The target is Head decoration protein from Azospirillum.

Target sequence: MTPASFSSQTSQPLPSLIAGDFPRVTRLVTIASGAGVLPAGAVLGRIAAGGKFTLSAAASSDGSEAVRAVLAEPVDASLSDVVAVVYLSGEFNAGELTFGAGHSAASAADALRDLSIFL

Starting minibinder sequence: SEREAEIREEMRLILLLIANSQKMIRVYQARLKKEPNGPRAKRDRRSVKRLKQLIKDLRARYAELKKML

All structures and effects described here come from a structural model, so they are plausible predictions that no experiment has checked.

## Candidate 1

In the starting design, which is the first reference, Arg61 on binder helix 2 rests against target Gln9. What happens on changing Arg61 to Trp?

Prediction: The change is expected to hurt badly, and the model cannot place the binder reliably. A bulky, rigid ring may fit poorly beside this polar part of the target.

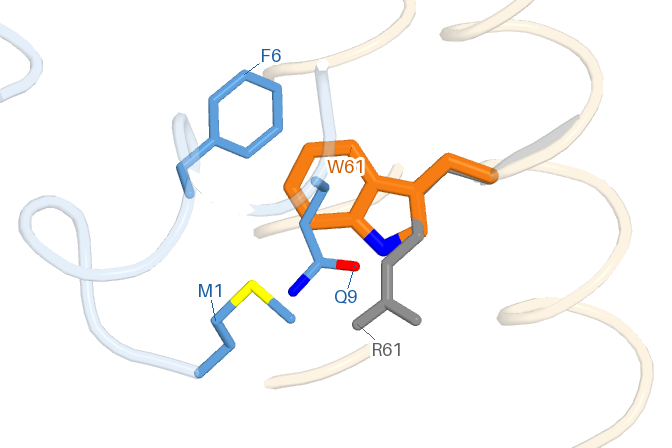
Binder Arg61 to Trp is overlaid on the reference pose, with the old side chain gray, the new one orange and target Met1, Phe6 and Gln9 blue. Throughout, dashed lines are the polar contacts of just the one model drawn; the text counts only contacts that most of the models share.

## Candidate 2

How does Arg61 to Gln fare, putting a neutral amide on the binder beside target Gln9?

Prediction: Predicted binding is much weaker, with no dependable pose, so Arg61 stays. This particular design may rely on arginine's reach or charge.

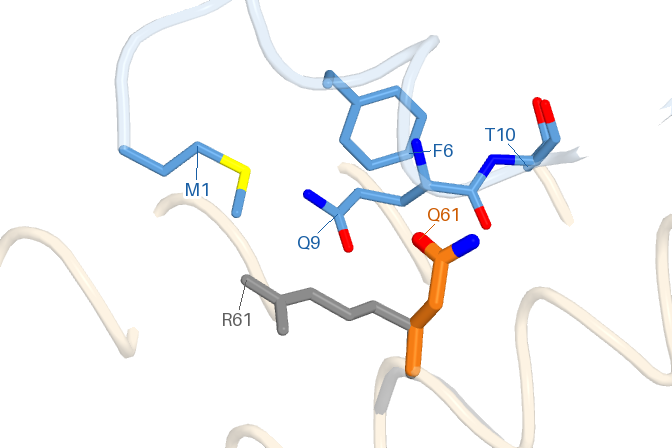
Binder Arg61 to Gln is overlaid on the reference pose near target Gln9 and Thr10.

## Candidate 3

Arg50 on binder helix 2 hydrogen-bonds to the target backbone at Gln12 and Pro13, lies against Pro13 and Leu14, and forms a salt bridge with Glu73. What does Arg50 to Lys do?

Prediction: By the model, this candidate is far less likely to bind, and its placement is uncertain. Lysine keeps the charge but lacks arginine's flat end, suggesting that charge alone is insufficient here.

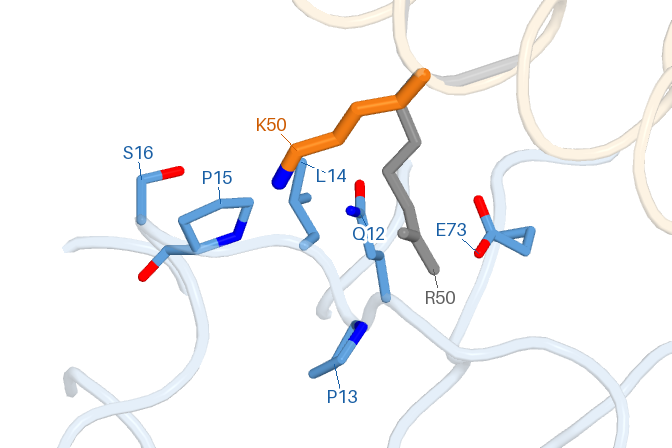
Binder Arg50 to Lys is overlaid on the reference pose near target Gln12, Pro13, Leu14 and Glu73.

## Candidate 4

Lys23 on binder helix 1 touches target Asp76 and forms a salt bridge with it. What follows from Lys23 to Ser?

Prediction: Much weaker binding is expected, and no clear pose emerges. Serine is short and uncharged, so losing the salt bridge is the likely cause.

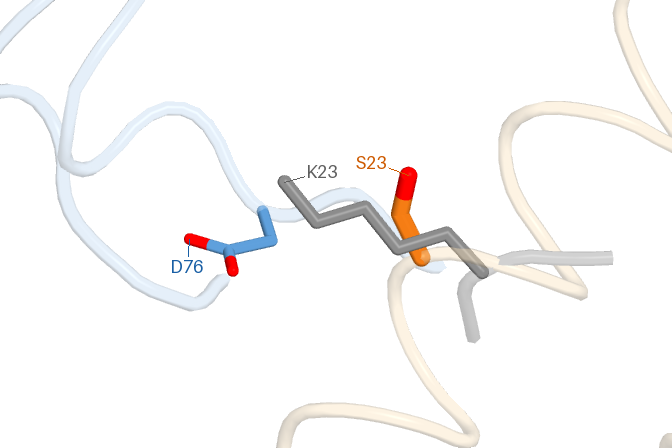
Binder Lys23 to Ser is shown with target Asp76.

## Candidate 5

Tyr28 on binder helix 1 leans on target Pro74. How does Tyr28 to Trp compare?

Prediction: It is expected to hurt greatly, leaving the binder without a trustworthy placement. Aromatic rings often sit well on proline, but the larger one may not fit this space.

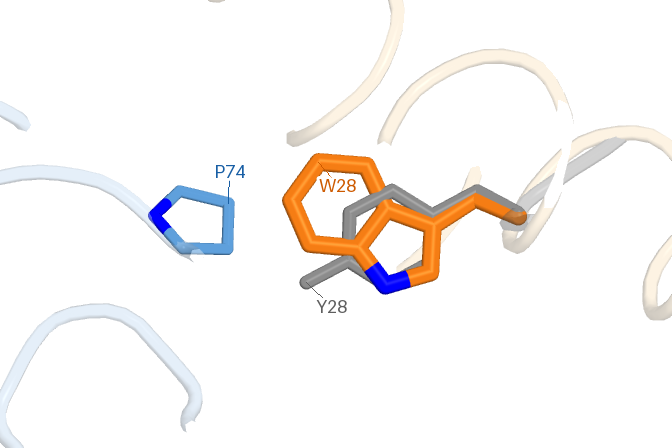
Binder Tyr28 to Trp is overlaid on the reference pose beside target Pro74.

## Candidate 6

Binder Arg50 still joins the target's Gln12 to Leu14 loop and Glu73. What about Arg50 to Trp?

Prediction: Predicted binding is much stronger, and this becomes the reference. Trp50 keeps the hydrogen bond to the target's Gln12 backbone and lies against Pro13, Leu14 and Glu73. Its broad ring probably buries enough surface to outweigh the lost salt bridge.

The pose also shifts. Binder Asn20 moves its hydrogen bond from the backbone of target Pro74 to that of Val83 and leaves Val75, while binder Leu54 parts from target Glu73.

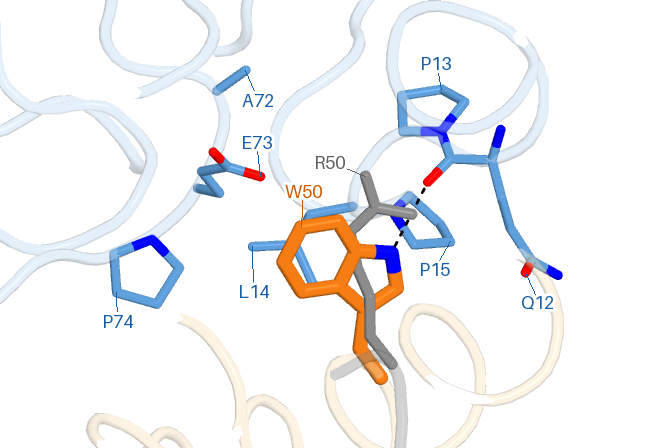
Binder Arg50 to Trp is shown with target Gln12, Pro13, Leu14 and Glu73.

## Candidate 7

Glu6 on binder helix 1 has no lasting contact with the target. Does Glu6 to Met matter?

Prediction: Predicted binding is about the same, and Glu6 stays. Methionine makes no lasting contact either, which probably explains the indifference.

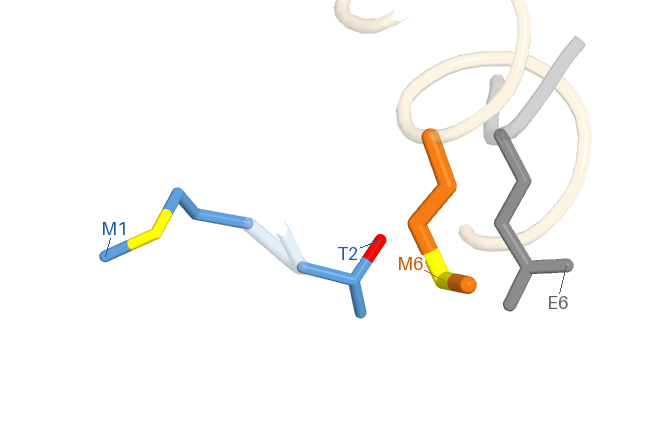
Binder Glu6 to Met is shown with target Met1 and Thr2.

## Candidate 8

With Trp50 in place, binder Arg61 only grazes target Ser7. What does Arg61 to Gln do in this setting?

Prediction: The change is expected to help, and it joins the reference. Gln61 brushes target Gln9 and Thr10, while binder Trp50 gains contact with target Pro74. The same change fares badly in the starting design, so the shifted pose may have altered which side chain suits this spot.

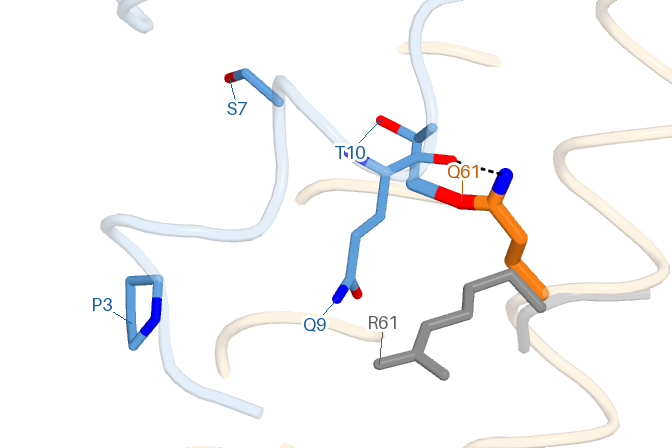
Binder Arg61 to Gln is shown with target Ser7, Gln9 and Thr10.

## Candidate 9

Binder Trp50 now touches target Pro13, Leu14, Glu73 and Pro74 and hydrogen-bonds to the Gln12 backbone. What is the effect of Trp50 to Val?

Prediction: The model makes binding far less likely and offers no convincing pose. Valine is hydrophobic but probably too small to span both target loops, and its side chain cannot hydrogen-bond.

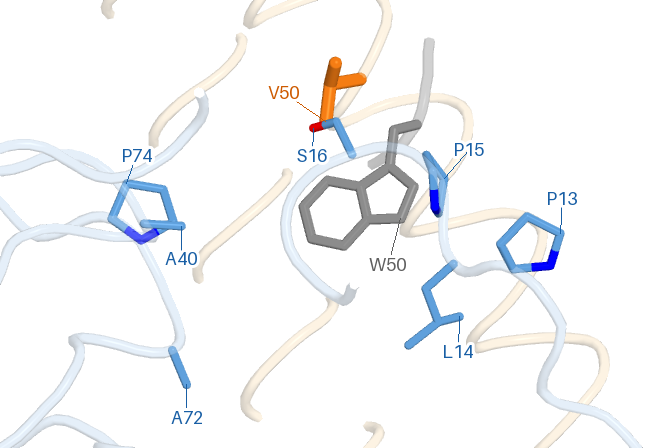
Binder Trp50 to Val is shown with target Pro13, Leu14 and Pro74.

## Candidate 10

Ile14 on binder helix 1 sits against target Phe6. How does Ile14 to Met turn out?

Prediction: Predicted binding is weaker, so Ile14 stays. Met14 holds no consistent contact with the target, suggesting that the stiffer, branched isoleucine supports the phenyl ring better.

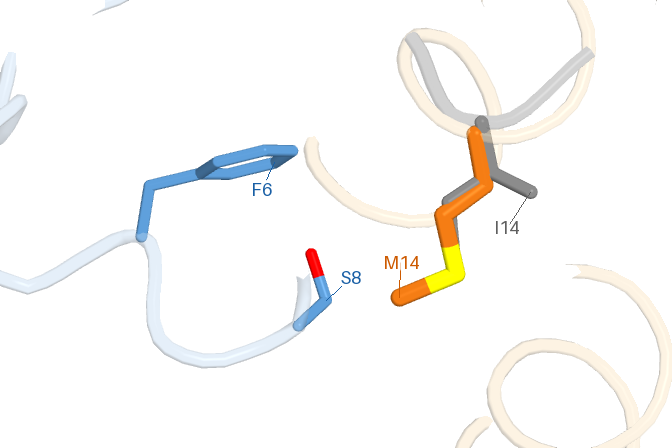
Binder Ile14 to Met is shown with target Phe6 and Ser8.

## Candidate 11

Val27 on binder helix 1 just reaches target Val37 and Asp76. What comes of Val27 to Tyr?

Prediction: Little difference is expected, and the reference stands. Tyr27 settles against target Val37, and binder Glu9 and Leu13 reach target Met1, but binder Trp50 loses target Pro74. These gains and losses may cancel.

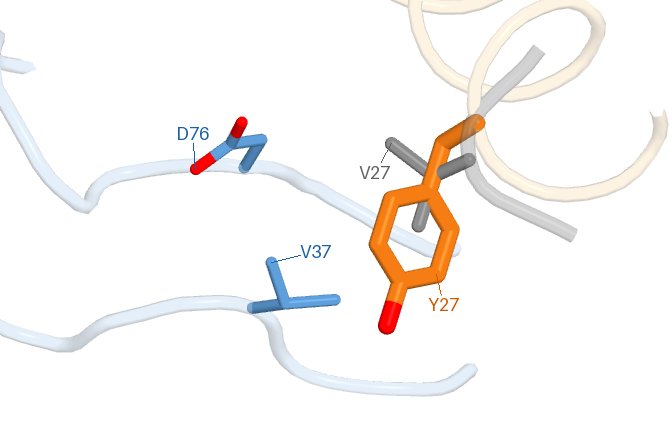
Binder Val27 to Tyr is shown with target Val37 and Asp76.

## Candidate 12

Binder Trp50 spans the target loops bearing Pro13 and Pro74 and bonds to the Gln12 backbone. How does Trp50 to Phe compare?

Prediction: This is expected to hurt, and it is not kept. Phe50 still touches target Pro13, Leu14, Glu73 and Pro74, but the hydrogen bond disappears, and binder Leu17 loses target Phe6. The missing ring NH probably accounts for part of the decline.

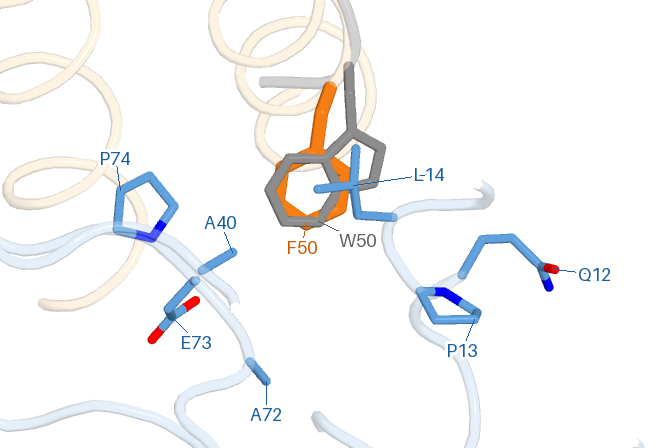
Binder Trp50 to Phe is shown with target Gln12, Pro13, Leu14, Glu73 and Pro74.

## Candidate 13

Binder Gln61 lightly contacts target Gln9 and Thr10. What does Gln61 to Lys bring?

Prediction: By the model, binding is about equally likely, so Gln61 remains. Lys61 finds no regular partner, implying that those light contacts contribute little.

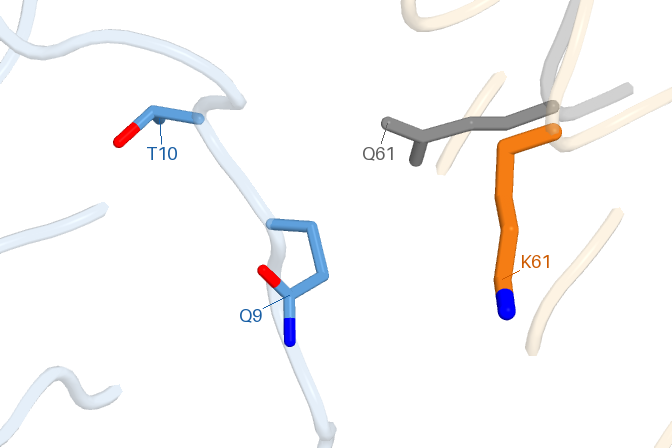
Binder Gln61 to Lys is shown with target Gln9 and Thr10.

## Candidate 14

What happens with Trp50 to Ser, which puts a hydroxyl where the binder's ring meets target Gln12, Pro13, Leu14, Glu73 and Pro74?

Prediction: Predicted binding falls sharply, and the pose becomes uncertain. Serine can hydrogen-bond, but it likely lacks the reach and surface needed here.

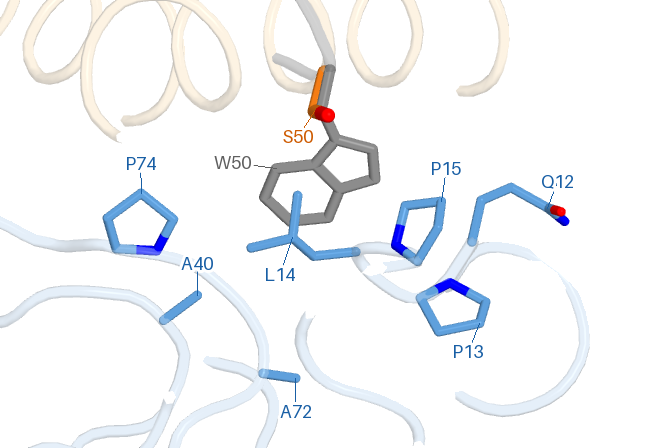
Binder Trp50 to Ser is overlaid on the reference pose near target Gln12, Pro13, Leu14 and Pro74.

## Candidate 15

And Trp50 to Met, which swaps the binder's ring between those same target loops for a long nonpolar chain?

Prediction: The change is expected to hurt severely, with no reliable placement, so Trp50 stays. A flexible chain seems unable to stand in for a flat ring.

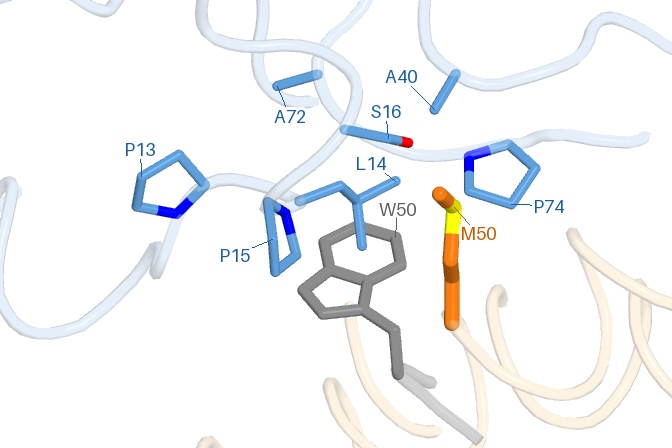
Binder Trp50 to Met is shown with target Pro13, Leu14, Ala40 and Pro74.

## Candidate 16

Leu58 on binder helix 2 touches target Phe6 and Thr10 in the starting design but has no stable contact in the reference. What does Leu58 to Arg do?

Prediction: This candidate is more likely to bind, by the model, and becomes the reference. Arg58 forms a salt bridge with target Glu73, and binder Trp50 adds contact with target Ala40. The long, positive side chain plausibly gives that glutamate the partner it once had in binder Arg50.

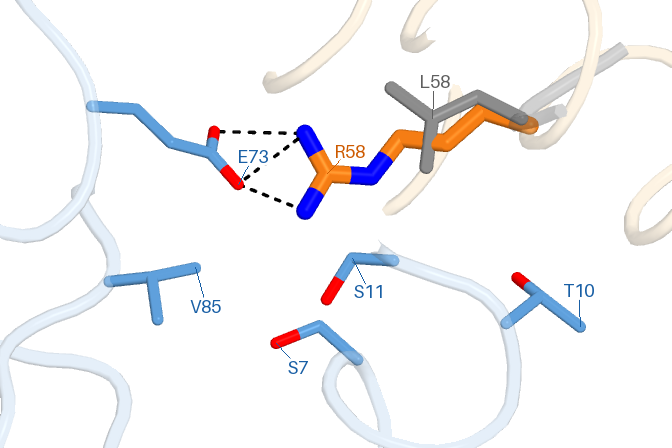
Binder Leu58 to Arg is shown with target Thr10, Ser11 and Glu73.

## What does this target want from a binder?

The best design overall combines Arg50 to Trp, Arg61 to Gln and Leu58 to Arg. Its predicted binding is much stronger than the starting design's, and its interface is modelled with confidence.

Final sequence: SEREAEIREEMRLILLLIANSQKMIRVYQARLKKEPNGPRAKRDRRSVKWLKQLIKDRRAQYAELKKML

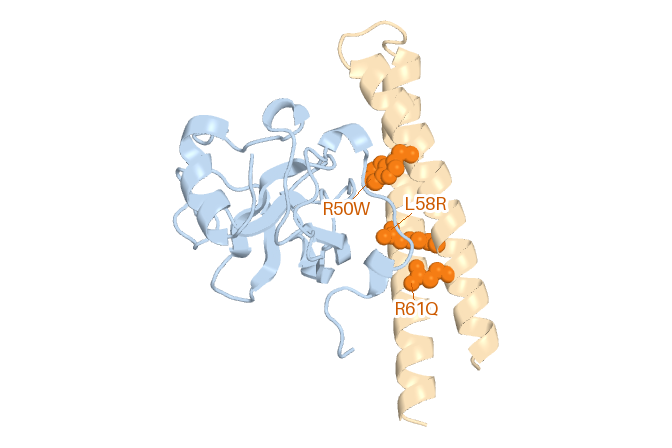
The final complex is shown with the target pale blue, the binder pale orange and side chains that differ from the start as orange spheres.

On binder helix 2, the predictions favor tryptophan at position 50, whose broad ring lies between target loops and donates a hydrogen bond to the target backbone. They also favor arginine at 58, facing target Glu73. The preference at 61 depends on context: with Trp50 present, glutamine and lysine do similarly well, and in the final design Gln61 hydrogen-bonds to target Thr10.

On binder helix 1, they favor a positive Lys23 at target Asp76, a branched Ile14 at target Phe6 and an aromatic Tyr28 at target Pro74. Binder Leu13, Leu17 and Met24 add nonpolar contacts, and Asn20 bonds to the backbone of target Val83, though no candidate tests these positions.

The predictions argue against small or flexible replacements for binder Trp50, serine at 23, methionine at 14 and, at least in the starting design, tryptophan at 28 or 61.